The target was prefoldin subunit beta from Archaea.

Target sequence: MNPGPCGITGEPMAQIDQLQLVVAEVQAARQQVSSVRAQVQELEGTIVAVESQPEDMALHRQMGGVLIEVADRAALLADLNETLASLKVHLERFSEREKQLIQTYDELKQSLQGAQE

Starting binder: MRRATYVYNESALRALRRALRALEEEEEDGEGESREEKEELIQSLIRGFRSFMSGFRRYAREE

Predicted starting complex, target first:
């Protein structure tokens, strides 16, 4: 039965373990932000490519092994733009979480260094 | 004379949008869900996006 963390009498090793746990969370958040940011950039380029295609270019929807011609690309572009907007919202949320984790790390690190000096 | 063709997988697009909606609903509820559940939703989003994009450009330059 281990004593819980205590601000005055807590073990220094337990506080260092908490710092290392926050570092792992920062690294995971950074990877998630990087992955979603790349997806946003890829989707933005795809939307531009579809918009810049000639009006007479055929667009097909794949359904299983069958291709069905889509007469109006506007519906696809609307779906892609809505998807992009949702991705951007989540990217902002992931980025804010990453920033908060980094700030938590910095504050915990400074608190531990100040207490030990 | 051939035309350039774009193809997209509608099932993959719908799956991607479903994953985004699930993330949005989780964030709105503000429940204390486990980190593993949040990470699984995010990985599903990343996978769904790659599946949709890999199928999207397959026939873009058939001329």
């Amino acid at each position: 039965m281990n004593p819980g963390p205590c601000g005055i009498t807590g073990e220094p090793m337990a506080q260092i373990d908490q710092l290392q746990l926050v570092v792992a969370e920062v690294q995971a958040a950074r990877q998630q932000v990087s992955s979603v940011r790349a997806q946003v950039q890829e989707l933005e380029g795809t939307i531009v490519a579809v918009e810049s295609q000639p009006e007479d270019m055929a667009l097909h929807r794949q359904m299983g092994g069958v291709l069905i011609e889509v007469a109006d690309r506007a519906a696809l572009l609307a779906d892609l733009n809505e998807t992009l907007a949702s991705l951007k919202v989540h990217l902002e949320r992931f980025s804010e979480r990453e920033k908060q984790l980094i700030q938590t790390y910095d504050e915990l690190k400074q608190s531990l260094q100040g207490a030990q000096e | 004379m051939r035309r350039a063709t774009y193809v997209y997988n509608e099932s993959a697009l719908r799956a991607l949008r479903r994953a985004l909606r699930a993330l949005e609903e989780e964030e709105e509820d503000g429940e204390g869900e486990s980190r593993e559940e949040k990470e699984e939703l995010i990985q599903s989003l990343i996978r769904g996006f790659r599946s949709f994009m890999s199928g999207f450009r397959r026939y873009a330059r058939e001329e």

The structures and binding effects described here came from prediction and are presumably reasonable guesses, but none was measured.

## Mutant 1

A4S, Y6L and S11D together ranked far better than the starting binder and became the template. In the binder's first strand, S4 added a backbone hydrogen bond to target A58. L6 kept the tyrosine's backbone pairing but traded packing on target A49, V50 and Q53 for L59. In the first helix, D11 reached target M63 and hydrogen-bonded to the G64 backbone, where serine had no steady contact. Better anchoring along the target's strand may explain the gain.

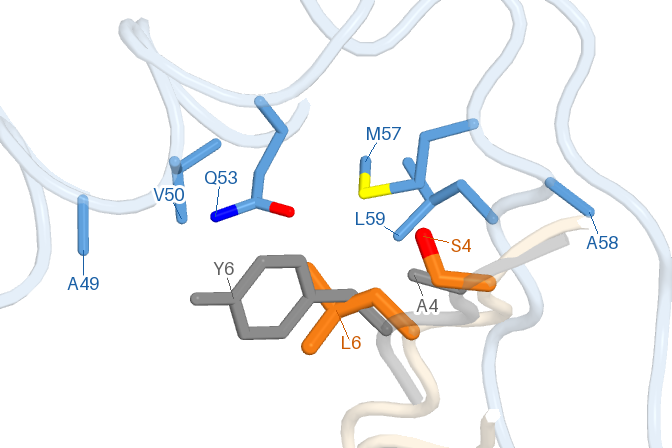
Y6L and A4S near target Q53, M57, A58 and L59, with old side chains gray, new ones orange and target residues blue. In every panel, a dashed line is a polar contact in that particular model; the text follows the consensus of the predictions, so the two can differ.

## Mutant 2

L45Y with M53K was computed to be strongly unfavorable. In the template's second helix, L45 had rested on target L87, and M53 on target E42 and T46. The mutant could not be placed reliably, perhaps because a bulky ring or a charge disrupted this packing face.

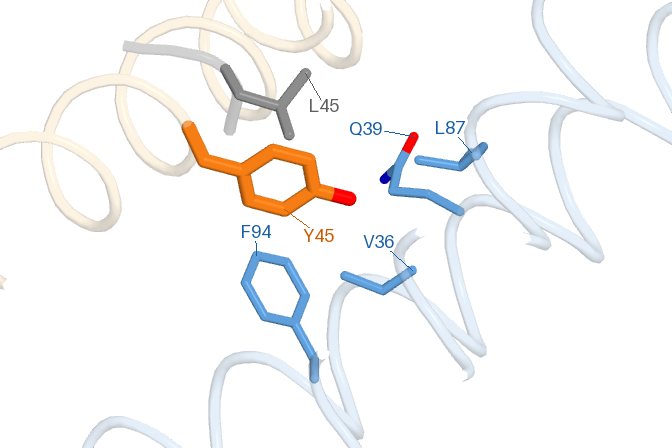
L45Y beside target V36, Q39, L87 and F94.

## Mutant 3

L16F, E24S and M53L badly underperformed the template in silico. F16 added target L87 to the leucine's contact with T83, S24 hydrogen-bonded to target H90, and L53 kept the methionine's partners. Binder L45 lost target L87, and binder E27 its salt bridge to R97, but these shifts hardly explained so large a drop.

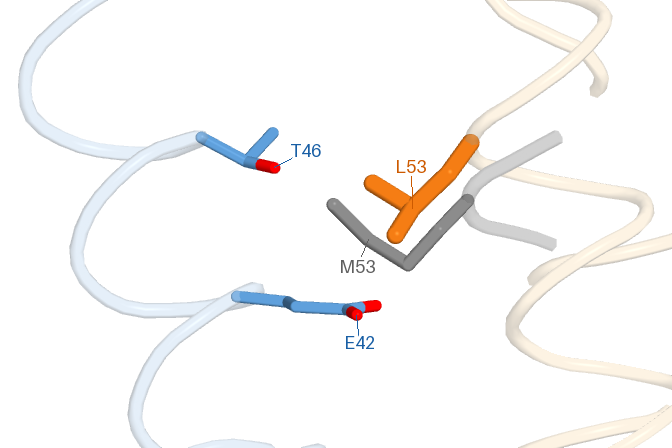
M53L against target E42 and T46.

## Mutant 4

The combination of R17K, E24L and F49A ranked worse. K17 kept the salt bridge to target D79 but not E82, and L24 only grazed the target. In the second helix, F49 had covered target Q39, E42, L43 and L87, whereas alanine reached only Q39. Which edit was responsible remained unclear.

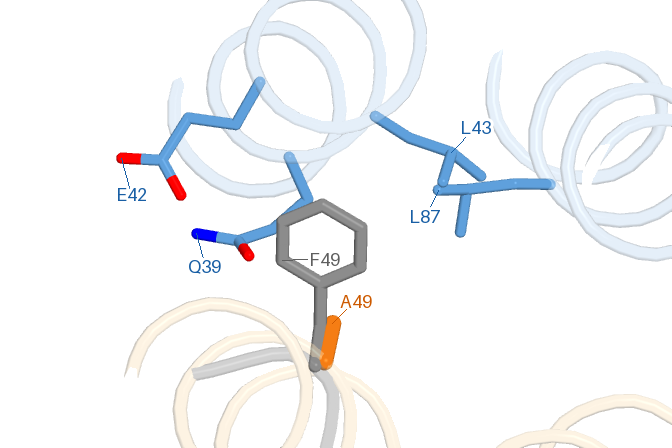
F49A among target Q39, E42, L43 and L87.

## Mutant 5

E24S, K38L and M53L were expected to reduce affinity sharply. L38 removed a positive charge near target R97, but binder R35 moved close to that arginine, and binder E27 lost its salt bridge there. S24 again bonded to target H90, while L53 lost target T46. This drop shared E24S and M53L with mutant 3, without separating them.

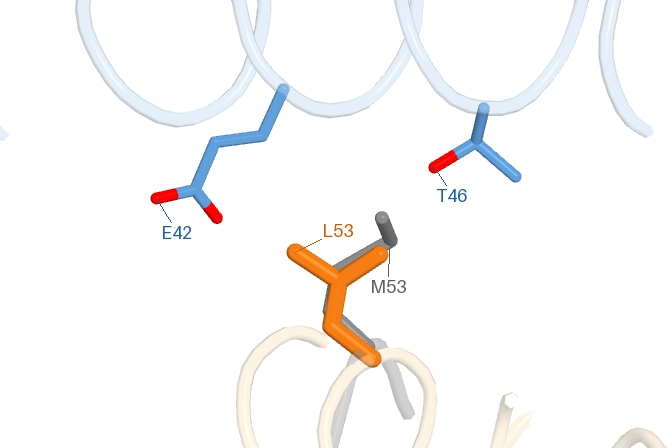
M53L near target E42 and T46.

## Mutant 6

R17N, L20Q and R57A underperformed in silico. N17 exchanged salt bridges with target D79 and E82 for a hydrogen bond to T83. Q20 left target L87 for S86 and H90, and A57 gave up a hydrogen bond to target Q62. Losing the nonpolar contact between leucines plausibly contributed.

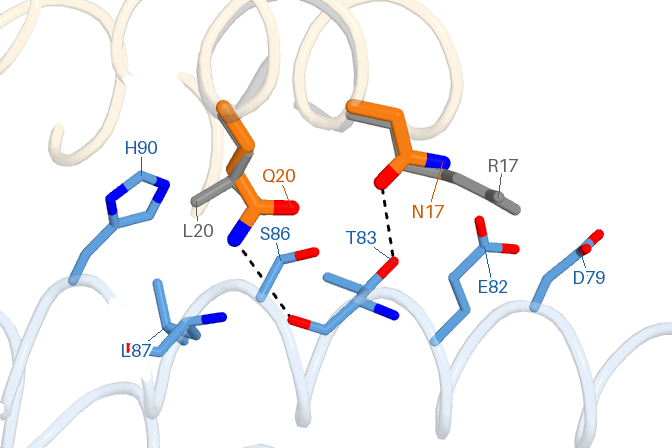
L20Q and R17N along target D79, E82, T83, S86, L87 and H90.

## Mutant 7

E27Y with R35I ranked about level with the template, which was retained. Y27 still lay against target R93 but lost the salt bridges to R93 and R97, and I35 lost the one to target E25. Binder E24 picked up target R93, so these charge pairs seemed dispensable or replaceable.

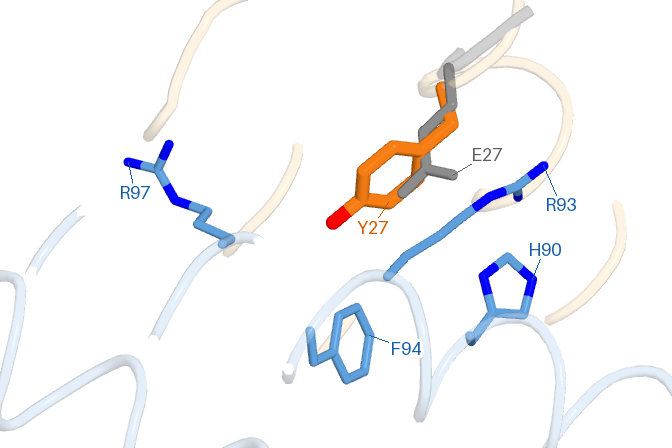
E27Y near target H90, R93, F94 and R97.

## Mutant 8

Y8H and L13V were computed to be highly unfavorable, leaving no dependable binding pose. Binder Y8 had paired its backbone with target H60 and Q62 and packed against L59, H60, R61 and L76, while binder L13 only brushed the target. A smaller, more polar ring may have filled the tyrosine's site poorly.

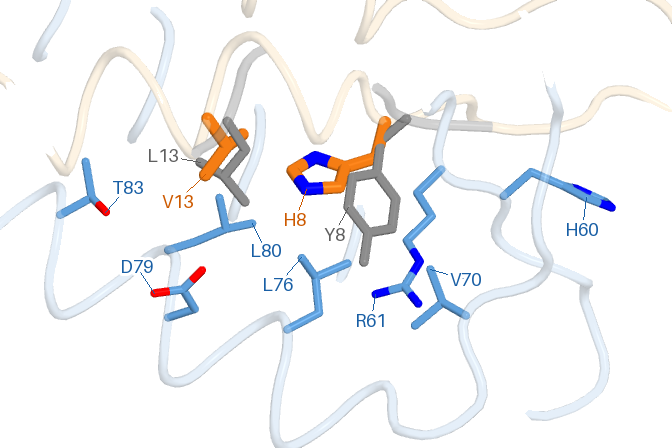
Y8H and L13V near target H60, R61, L76, D79 and T83.

## Mutant 9

L16F, F49A and R61V were expected to enhance affinity and formed the new template. F16 stayed on target T83, A49 again kept only target Q39, and V61, in a binder loop, came within light contact of target M57. Binder L13 and F52 gained target L80 and T46, respectively. L16F and F49A had each appeared in a poorer mutant, so enlarging one helix's side chain while shrinking the other's may have been complementary.

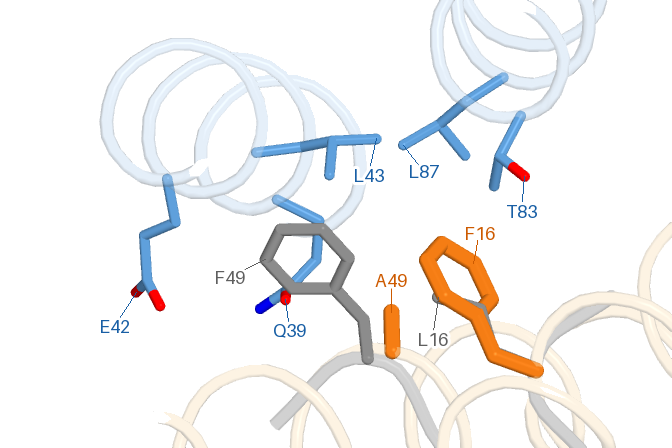
F49A and L16F facing target Q39, E42, L43, T83 and L87.

## Mutant 10

I42A with M53L outperformed the template in silico, and both edits were carried forward. A42 kept target F94 but released Q32, which binder I46 took up along with V36. L53 added target Q39 to the methionine's contacts with E42 and L43. The second helix may have settled closer, with leucine now suited to the room left by F49A.

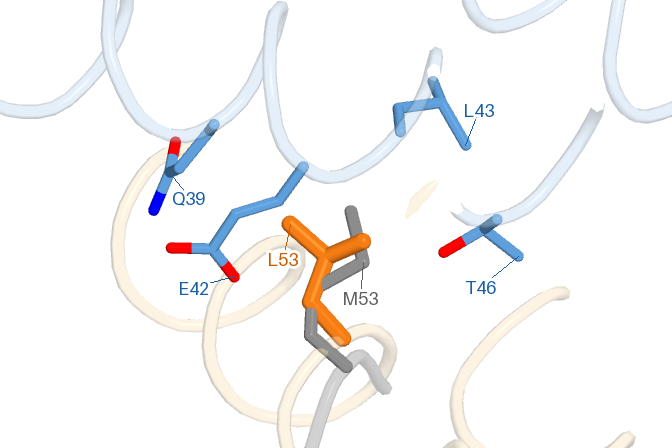
M53L among target Q39, E42, L43 and T46.

## Mutant 11

A15R, R17K and S34T left the ranking essentially unchanged and were not kept. Binder positions 15 and 34 had no steady target contact before or after. K17 held the salt bridge to target D79 but lost E82 and T83, suggesting that the arginine's extra reach was not essential.

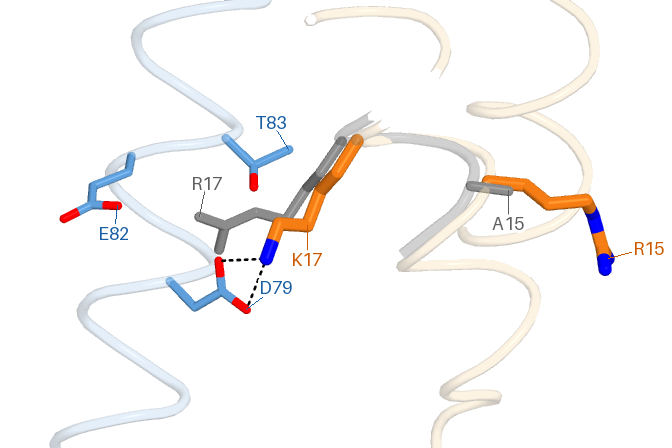
R17K and A15R, with target D79, E82 and T83.

## Mutant 12

R17H and F56V were computed to be roughly neutral, so the template stood. H17 replaced the salt bridges with a hydrogen bond to target T83, on which it still packed. In the loop after the second helix, V56 kept target T46 but lost A49 and V50. Binder R58 and L6 picked these up, possibly compensating.

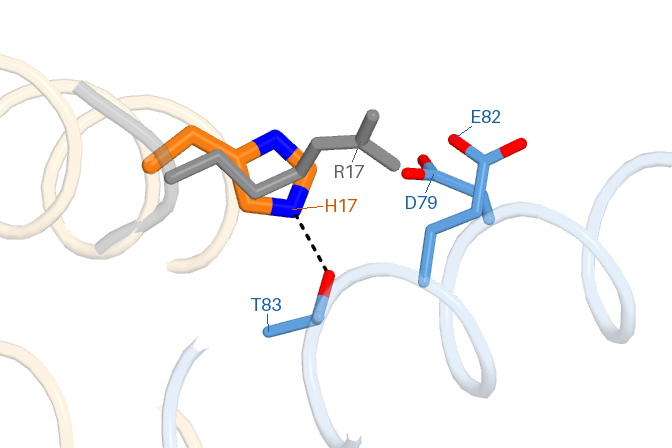
R17H near target D79, E82 and T83.

## Mutant 13

R3M, L6I and R17N ranked worse. M3 lost the salt bridge to target D56, and N17 again bonded only to target T83. I6 added packing on target V50 but lost its backbone bond to A58. Histidine had been tolerated at binder position 17 and that backbone bond lost without penalty in mutant 12, so the cause was uncertain.

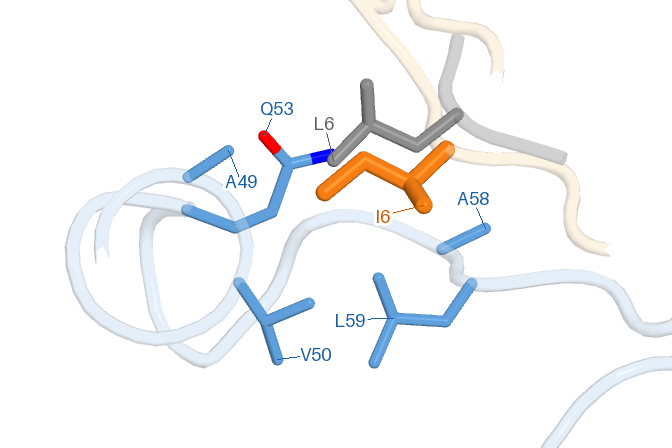
L6I among target A49, V50, Q53, A58 and L59.

## Mutant 14

A large drop in affinity was predicted for E10H, L20P and A49G. H10 kept its packing and backbone pairing but lost the salt bridge to target R61. P20 no longer packed on target T83 or L87, and G49 scarcely reached target Q39. Proline and glycine probably also destabilized the binder's helices.

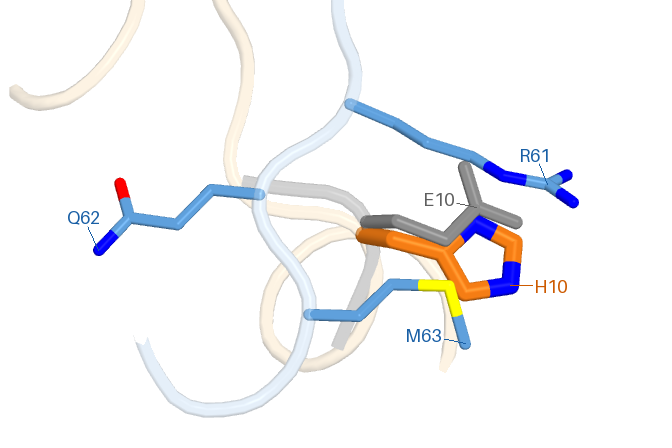
E10H beside target R61, Q62 and M63.

## Mutant 15

R18A with F56I performed much like the template in silico and was not adopted. Neither residue at binder position 18 engaged the target steadily. I56, like valine earlier, retained only target T46, again suggesting that the aromatic ring was optional.

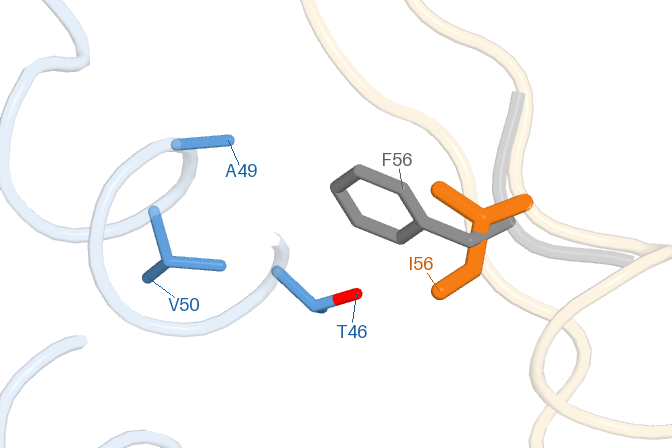
F56I near target T46, A49 and V50.

## Mutant 16

D11E, L20F and V61K ranked far worse, with no trustworthy pose. In the template, D11 bonded to the target G64 backbone, L20 nestled among target T83, S86, L87 and H90, and V61 lay on target M57. Phenylalanine may have overfilled the leucine's site, though either other edit could have contributed.

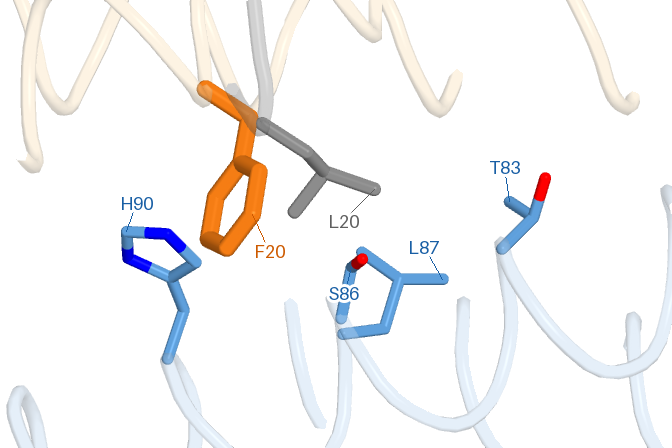
L20F among target T83, S86, L87 and H90.

## Mutant 17

T5Y, E24M and E39R fell far behind in silico. Binder T5 had packed on target A58, binder E24 had skimmed S86 and H90, and binder E39 had hydrogen-bonded to target Q32. The mutant's placement was too uncertain to show whether added bulk or altered charge was the problem.

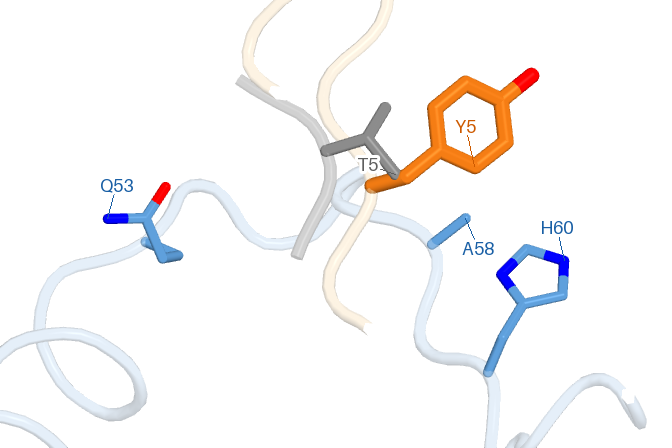
T5Y near target Q53, A58 and H60.

## Mutant 18

L23I, A49K and V61I were computed to be very unfavorable and gave no reliable complex. The template's L23 had packed on target H90 and F94, its A49 on Q39, and its V61 on M57. A charged lysine in the packed face of the second helix was a plausible cause, though not isolated.

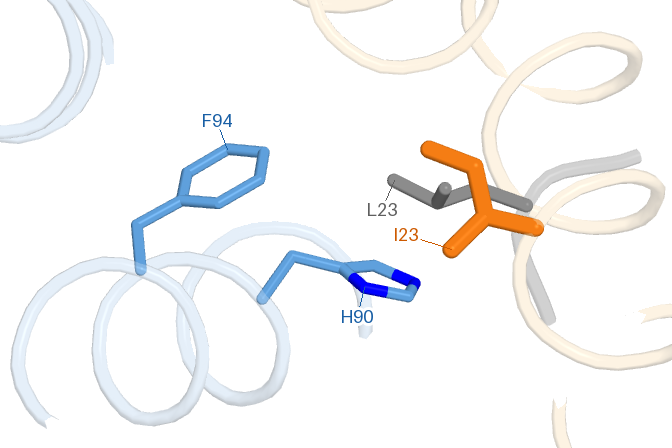
L23I near target H90 and F94, with the mutant overlaid on the template's pose.

## Final design

Mutant 10 was the best overall and ranked far better than the start, with a confidently predicted interface. It carried A4S, Y6L, S11D, L16F, I42A, F49A, M53L and R61V.

Final binder: MRRSTLVYNEDALRAFRRALRALEEEEEDGEGESREEKEELAQSLIRGARSFLSGFRRYAVEE

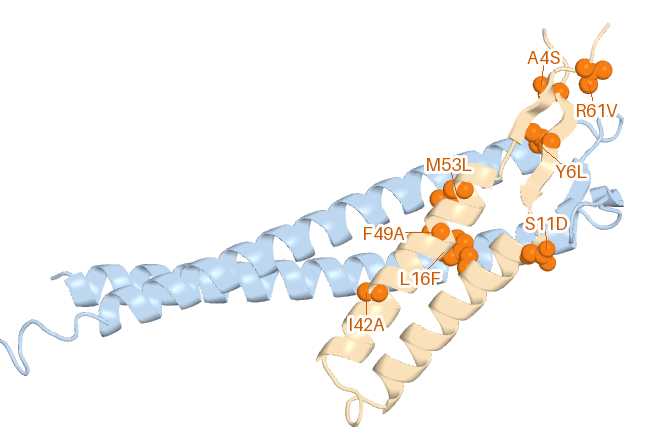
The final complex, with the target pale blue, the binder pale orange and side chains changed from the start as orange spheres.

The predictions favored a binder strand paired with target A58, H60 and Q62, carrying L6 against target L59 and Y8 against R61 and L76. Just beyond it, acidic binder E10 and D11 met target R61 and the G64 backbone.

Against the target's helices, they favored nonpolar side chains of matched size. Binder L13, F16, L20 and L23 followed target L80, T83, L87, H90 and F94. Binder L45, I46, F52 and L53 completed the face, with small alanines at 42 and 49. Binder positions 27, 35 and 56 tolerated change, and 17 accepted lysine or histidine.

The predictions argued against charged residues in the packed face, proline or glycine within the helices, and replacing binder Y8, L20 or L45. Asparagine at binder position 17 and edits to binder E24 also appeared only in poorer mutants. Every edit was tested alongside others, so these preferences remained inferences.